# Nanobody replacements against serine O-acetyltransferase

The target is serine O-acetyltransferase from Actinomycetes.

Target sequence: MTNIERTQCPYGPIALKDVIRADLAANKRDPGSQILLVGLRIAQASIGRFGPRHPVSLVTIVASRLVSELLFNVELRPKTRVGPGLAIYHRTGLVVNDHAVIGQDVKLRHGVTIGHKTAGGASPLIGDRVEIGAGAIILGDITVGDDAQIAAGSVVVKDVEPGAVVAGNPAVRIR

Starting nanobody, numbered sequentially along the chain: QVQLVESGGGLVQPGRSLRLSCAASGYDISFRYTAWYRQAPGKQRELVASIWGKGNTKYADSVKGRFTISRDNGKNTVYLQMNSLKPEDTAVYYCNVGNGQYWGQGTQVTVSS

Predicted structure:
């Protein structure tokens, strides 16, 4: 059956239908985010099955990016390793570098940036069940531990312990 | 489906060493929180060592300087090197990944004369 592979999902190989089901459940009242994620997952499955340069993969990648980038103003590309159950609230201005890694059941909001700190630098590793507030900026070769909470508008440039709540610019542990 | 296979336990004399291994499948441990816990008879399960991110580690006070947690991302395996073992280290040792989400079945370590 059709799978999403480890190269596109930290929990791979996993059936495409199971990932889509988890994504739809996480975005139950938001058909825009649902459509975005279905397109993403189809492209990820094509990449895993055929490789990224195959014509089927290229078509699904382009379709996914037209939906996310042109329709919804979101940069979240199929090469990005993304766990199942991603929730995306309000979408606009979400930018995720495709070398970032995102765990399962993560919550992202509008205006969030996840990227490298310097040109050519590594991108963040986001754990499971992390909640990231609107407009937060997460940069560099850092790990955000499982169950961490990033307050809205925070600038995160250092590792975040599992379960920590961080806020501010630069973000520091507040709980 | 996540599977954790622990190995390396056994019976040893005080002062000796053991190395525990936890091989994970279905879960990429390379940047994730991974931990060893232990539970002695009649006691609560306690954290022994954890590793997360690029190599952030934490140890219980009772094992600092004697135990070392490490990780081989290529093998998707986390290790616990246990040196200078004492009878009070006797317990079932459990591998944990996902900050409490997934547990191995445990491996017995017995330190006895």
């Amino acid at each position: 059956m059709t799978n999403i592979e480890r190269t596109q999902c930290p929990y791979g190989p996993i059936a495409l239908k199971d990932v889509i089901r988890a994504d739809l459940a996480a975005n139950k009242r938001d058909p825009g985010s649902q459509i975005l994620l279905v397109g993403l997952r189809i492209a990820q499955a094509s990449i895993g099955r055929f490789g990224p340069r195959h014509p089927v993969s290229l078509v699904t990648i382009v379709a996914s990016r037209l939906v996310s980038e042109l329709l919804f103003n979101v940069e979240l590309r199929p090469k990005t390793r993304v766990g199942p159950g991603l929730a995306i609230y309000h979408r606009t201005g979400l930018v995720v570098n495709d070398h970032a890694v995102i765990g399962q059941d993560v919550k992202l909001r509008h205006g969030v940036t996840i990227g490298h700190k310097t040109a050519g630098g590594a991108s963040p590793l986001i754990g499971d069940r992390v909640e990231i507030g609107a407009g937060a900026i997460i940069l560099g070769d850092i790990t955000v531990g499982d169950d961490a909470q990033i307050a809205a508008g925070s600038v995160v440039v250092k590792d975040v312990e599992p379960g920590a709540v961080v806020a501010g610019n630069p973000a520091v542990r507040i709980r | 489906q996540v599977q954790l296979v622990e190995s390396g336990g056994g019976l040893v004399q005080p002062g000796r060493s053991l190395r525990l291994s936890c091989a994970a499948s279905g879960y990429d441990i390379s940047f994730r929180y991974t931990a060893w816990y232990r539970q002695a008879p009649g006691k609560q399960r306690e954290l022994v060592a954890s590793i997360w991110g690029k190599g952030n580690t934490k140890y219980a006070d009772s094992v600092k300087g004697r135990f070392t947690i490490s990780r081989d991302n290529g093998k998707n395996t986390v290790y616990l090197q246990m040196n200078s073992l004492k009878p009070e280290d006797t317990a079932v040792y459990y591998c944990n990944v996902g900050n409490g989400q997934y547990w191995g079945q445990g491996t017995q370590v017995t330190v006895s004369s």

All structures and binding effects described here are computed, not measured.

## Step 1: N99D

The binder's Asn99, in CDR3, packs against the target's Asp146 and hydrogen-bonds to Asp147. On the matter of N99D, predicted binding suffers. The variant has no reliable pose, probably because it sets a negative charge beside two aspartates. The starting design remains the parent.

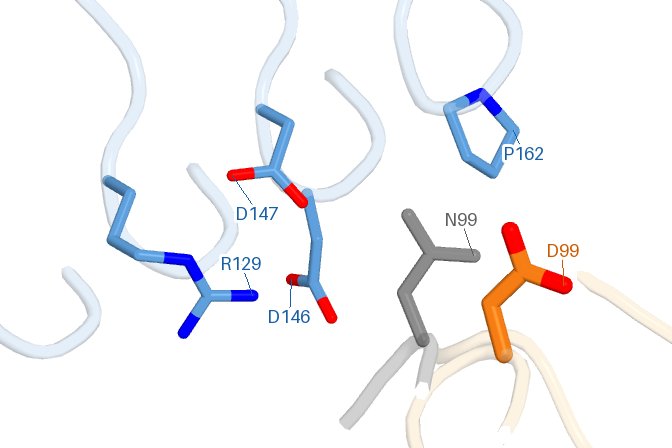
N99D near the target's Asp146 and Asp147, with the old side chain in gray, the new one in orange and target residues in blue. The close-ups each come from a single predicted structure, whose polar contacts are dashed; only those that persist from model to model count as bonds in the text.

## Step 2: Y33D + G98D

The binder's Tyr33 (CDR1) rests on the target's Pro162, and the backbone of Gly98 (CDR3) hydrogen-bonds to the target's Arg129. The predicted consequence of Y33D + G98D is greatly weakened binding. No dependable pose emerges. Both carboxylates would approach an already acidic surface, though their effects cannot be separated here. Neither is kept.

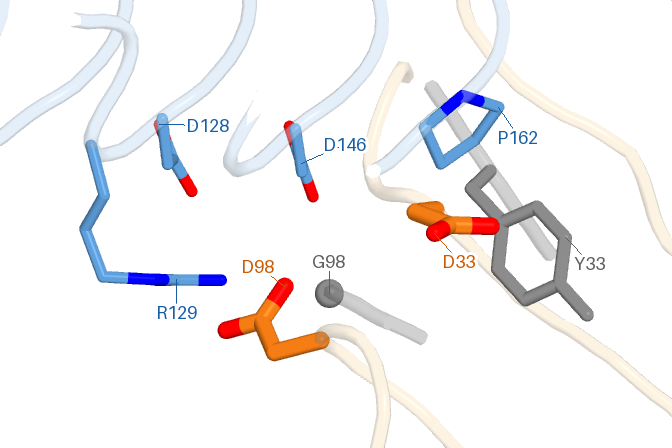
Y33D + G98D with the target's Asp128, Arg129, Asp146 and Pro162.

## Step 3: K54R

In CDR2, Lys54 lies against the target's Asp141 and forms a salt bridge with it. Introduce K54R and what you get is a decline in predicted binding. Arginine makes the same contacts, so they do not explain the loss. Lysine stays.

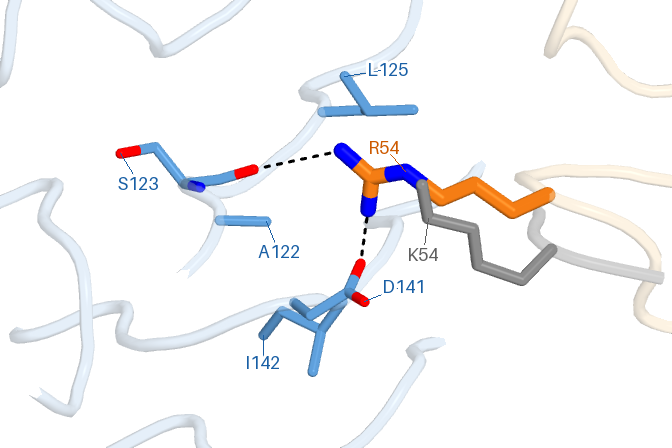
K54R beside the target's Asp141, Ile142 and Leu125.

## Step 4: Y102R

The binder's Tyr102 (CDR3) only grazes the target's Tyr11 and Gln104. Relative to the parent, Y102R makes the nanobody a poorer predicted binder. The variant cannot be placed with confidence and is dropped. Such light contacts offer little explanation, although the tyrosine may help support CDR3.

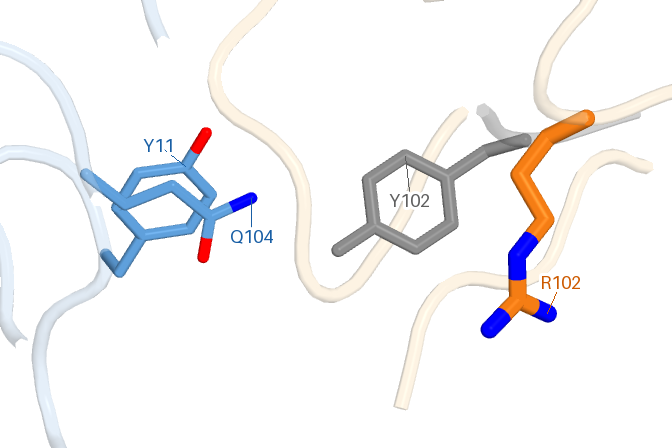
Y102R with the target's Tyr11 and Gln104.

## Step 5: F31Y + Y33R

In CDR1, Phe31 packs against the target's Leu125, and Tyr33 against its Pro162. For binding to the target, F31Y + Y33R is predicted to be beneficial, and this variant becomes the parent.

Tyr31 reaches Val101 as well as Leu125. Arg33 keeps the Pro162 contact and adds a hydrogen bond from its backbone to Asp146. Broader packing and a positive charge near acidic loops could both help, but neither replacement is tested alone.

Other contacts shift too. The binder's Tyr27 moves from the target's Tyr11 to Asp128, and the binder's Arg32 now packs against Asp128 and Asp146. The binder's Asp28 loses its salt bridge to the target's Arg6, and Asn56 its hydrogen bond to the target's Asp159.

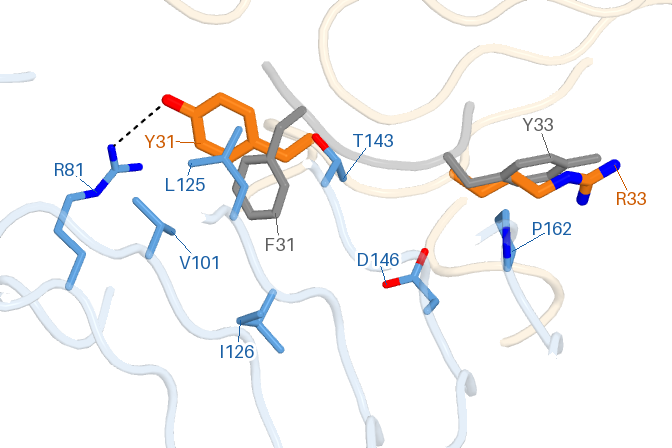
F31Y + Y33R with the target's Val101, Leu125, Asp146 and Pro162.

## Step 6: N99S

The parent's Asn99 still sits against the target's Asp146 and hydrogen-bonds to Asp147. With N99S installed, the nanobody is expected to prove a far inferior binder. Serine only brushes Arg129, Asp146 and Asp147, and the binder's Arg32 no longer packs on Asp146. Serine is polar, but seems too short to do the amide's job. Asn99 stays.

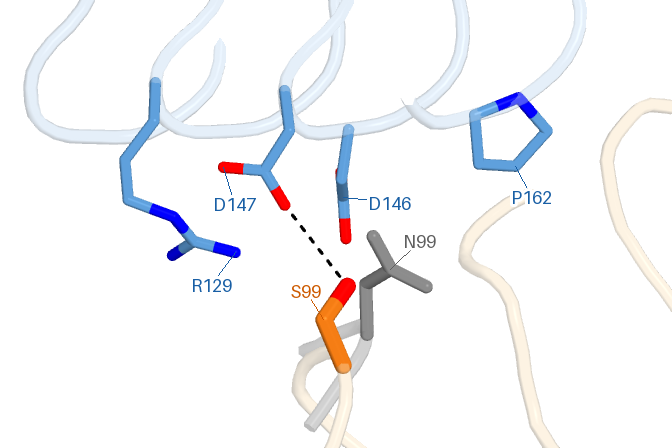
N99S with the target's Arg129, Asp146 and Asp147.

## Step 7: N56K + K58R

In CDR2, Asn56 now makes only marginal contact with the target's Asp159, and Lys58 has no consistent partner. With N56K + K58R, predicted binding improves, and both replacements pass into the new parent.

Lys56 forms a salt bridge with Asp159, while Arg58 still has no stable contact. A longer, positive side chain reaching the aspartate is the natural explanation, though the pairing leaves the credit uncertain.

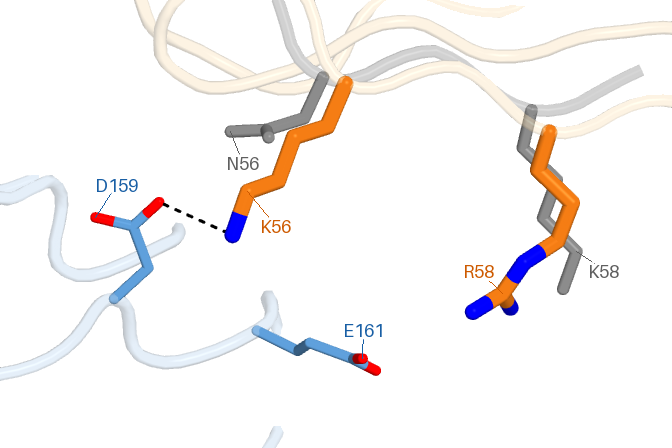
N56K + K58R with the target's Asp159 and Glu161.

## Step 8: Y27S + R58K

The binder's Tyr27 (CDR1) packs against the target's Asp128 and hydrogen-bonds to it, whereas Arg58 has no lasting contact. The computed consequence of Y27S + R58K is severely weakened binding. No trustworthy pose is found, and the parent stands. Serine keeps a hydroxyl but lacks the ring's reach and surface, making it the likelier cause, although the reversion at 58 may contribute.

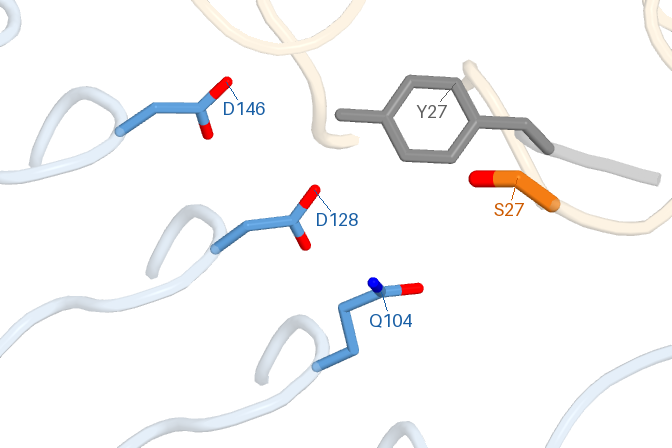
Y27S with the target's Gln104, Asp128 and Asp146.

## Step 9: G98E

The binder's Gly98 meets the target's Arg129 through a backbone hydrogen bond. Introduce G98E and what you get is a steep decline in predicted binding. The pose becomes uncertain, and glycine stays. Glutamate might seem a match for Arg129, but the target's Asp128 and Asp146 are also close. Repulsion, crowding or lost backbone flexibility could each account for this, and would also fit the variant carrying G98D.

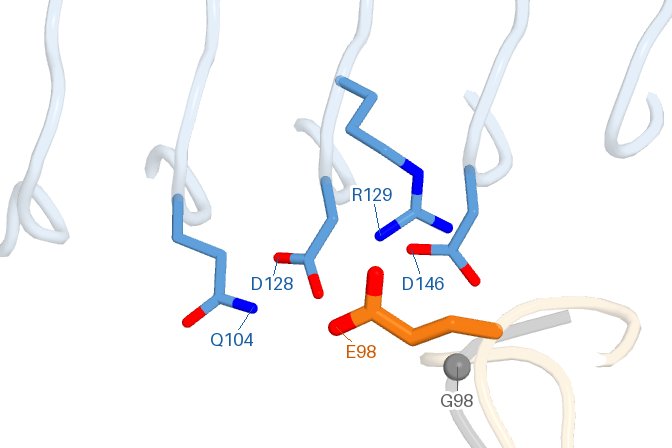
G98E, laid onto the parent's pose, with the target's Asp128, Arg129 and Asp146.

## Step 10: G53S + N99K

Gly53 (CDR2) lightly touches the target's Thr143, and Asn99 engages its Asp146 and Asp147. Relative to the parent, G53S + N99K makes the nanobody a much poorer predicted binder. It has no convincing pose and is dropped. Lysine complements the aspartates in charge but may be too long for the site, or Ser53 may disturb CDR2. The two cannot be told apart.

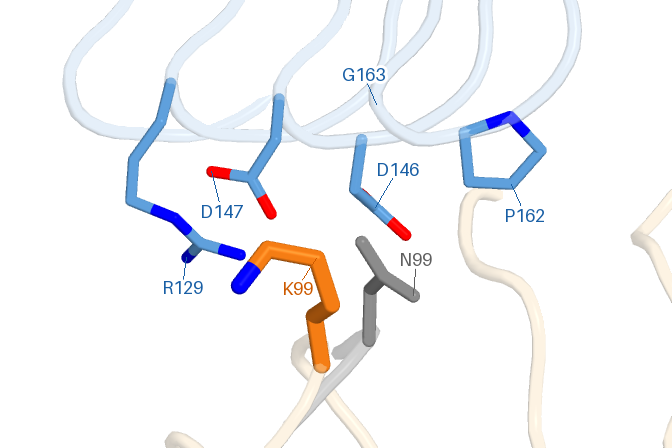
N99K, laid onto the parent's pose, with the target's Arg129, Asp146 and Asp147.

## Step 11: T34N

The binder's Thr34, in CDR1, has no steady contact with the target. For predicted binding, T34N is beneficial, and it joins the parent. Asn34 has no steady contact either, and the binder's Arg32 stops packing against the target's Asp128 while keeping their salt bridge. The contacts do not explain the gain, which may come from a change in how CDR1 sits.

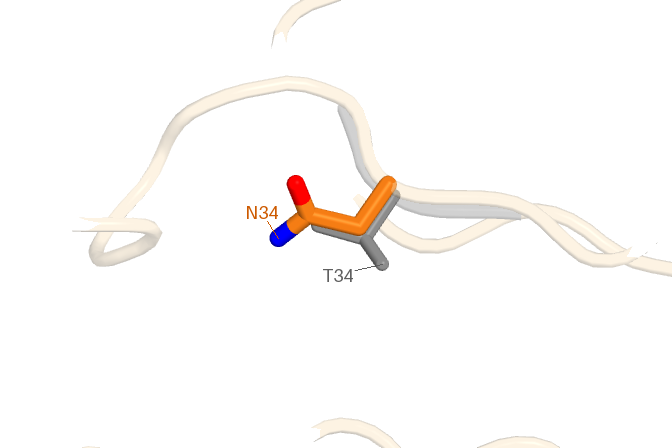
T34N, with no target residue close enough to be drawn.

## Step 12: K56N + N99S

The binder's Lys56 packs against the target's Asp159 and forms a salt bridge with it, while Asn99 holds Asp146 and Asp147. With K56N + N99S installed, the nanobody is expected to be a far inferior binder. No reliable pose remains, and neither replacement is kept. N99S alone was already very costly in an earlier parent, so this says little about the separate value of Lys56.

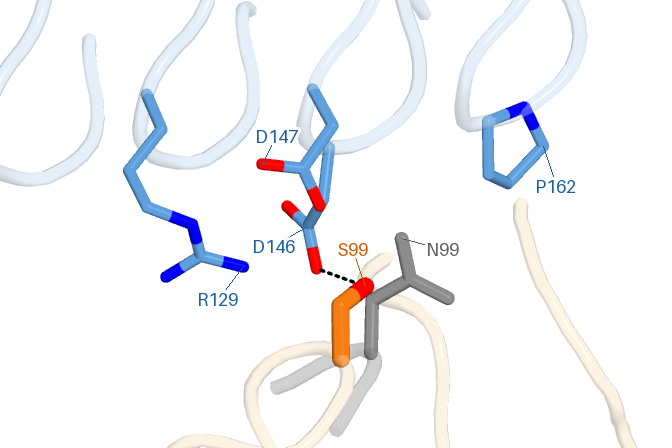
N99S with the target's Arg129, Asp146, Asp147 and Pro162.

## Step 13: Y31N

The binder's Tyr31 now packs against the target's Val101, Leu125 and Ile126, and hydrogen-bonds to the Ile126 backbone. On the matter of Y31N, predicted binding suffers badly. The variant has no dependable pose and is dropped. Asparagine can form hydrogen bonds, but is probably too small and polar to cover this hydrophobic patch.

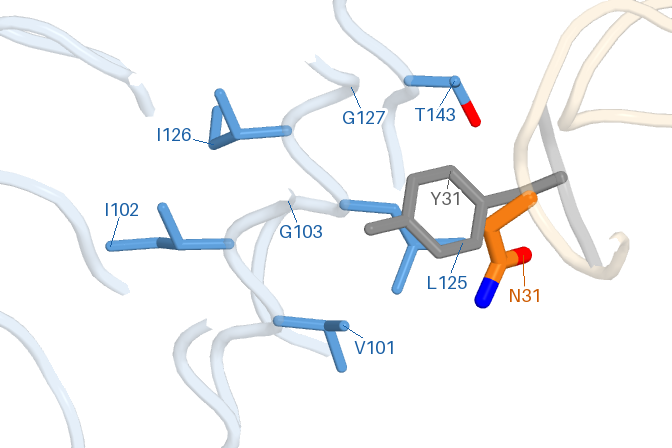
Y31N, laid onto the parent's pose, with the target's Val101, Leu125 and Ile126.

## Step 14: Y31R + Y102F

Tyr31 covers the target's Val101, Leu125 and Ile126, while the binder's Tyr102 just skims Gln104. The modelled consequence of Y31R + Y102F is greatly weakened binding. The variant cannot be placed reliably, and the parent is unchanged. A flexible, charged side chain on a hydrophobic patch is the likelier problem, but the lost hydroxyl at 102 cannot be excluded.

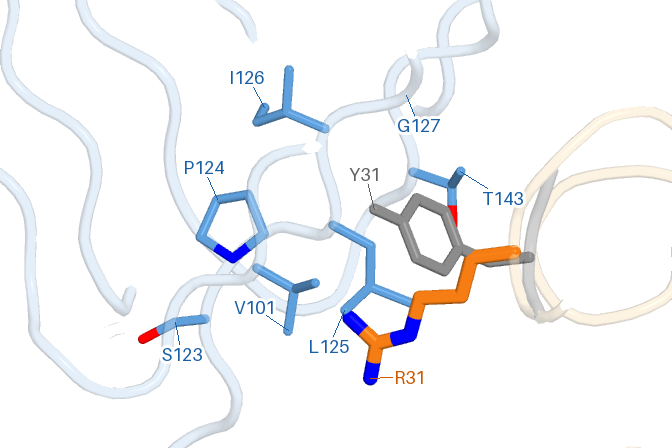
Y31R, laid onto the parent's pose, with the target's Val101, Leu125 and Ile126.

## Step 15: Y31L

The binder's Tyr31 combines packing on the target's Val101, Leu125 and Ile126 with its hydrogen bond to the Ile126 backbone. Introduce Y31L and what you get is a sharp decline in predicted binding. No credible pose results, and tyrosine stays. Hydrophobicity alone appears insufficient, since leucine lacks the ring's reach and flat face as well as the hydroxyl.

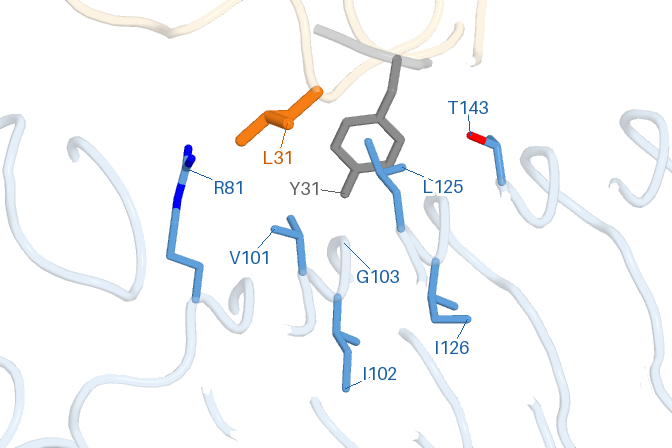
Y31L with the target's Val101, Leu125 and Ile126.

## The resulting design

The best design is the parent from step 11, carrying F31Y + Y33R + T34N + N56K + K58R. It is predicted to bind far better than the starting nanobody, and its interface is modelled with confidence.

Final sequence: QVQLVESGGGLVQPGRSLRLSCAASGYDISYRRNAWYRQAPGKQRELVASIWGKGKTRYADSVKGRFTISRDNGKNTVYLQMNSLKPEDTAVYYCNVGNGQYWGQGTQVTVSS

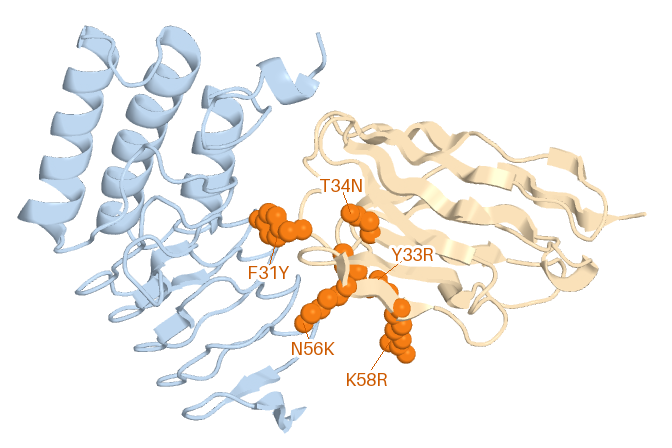
The final complex, with the target in pale blue, the binder in pale orange and the side chains that differ from the start as orange spheres.

## What this target wants from a binder

The site consists mostly of loops, with many acidic residues and a small hydrophobic patch. The predictions favor an aromatic ring at binder position 31, with tyrosine in the best design covering the target's Val101, Leu125 and Ile126. The binder's Trp52, never varied, spreads across Thr143, Gly145 and Asp159 through Pro162, and its Tyr27 meets Asp128.

Positive side chains suit the surrounding acids: the binder's Arg32 pairs with Asp128, Lys54 with Asp141 and Lys56 with Asp159. The binder's Arg33 lies on Pro162, and its Asp28 pairs with the target's Arg81.

In CDR3, the predictions favor glycine at 98 for its backbone bond to the target's Arg129, and asparagine at 99 against Asp146 and Asp147. The binder's Gln101, also unvaried, hydrogen-bonds to Gln104 and Arg129. Asn34 is favored despite having no steady contact.

The predictions argue against acids at 98 or 99, a shorter side chain at 99, non-aromatic residues at 31 and, less certainly, serine at 27. Positive charge is no general remedy, since arginine at either 54 or 102 lowers predicted binding.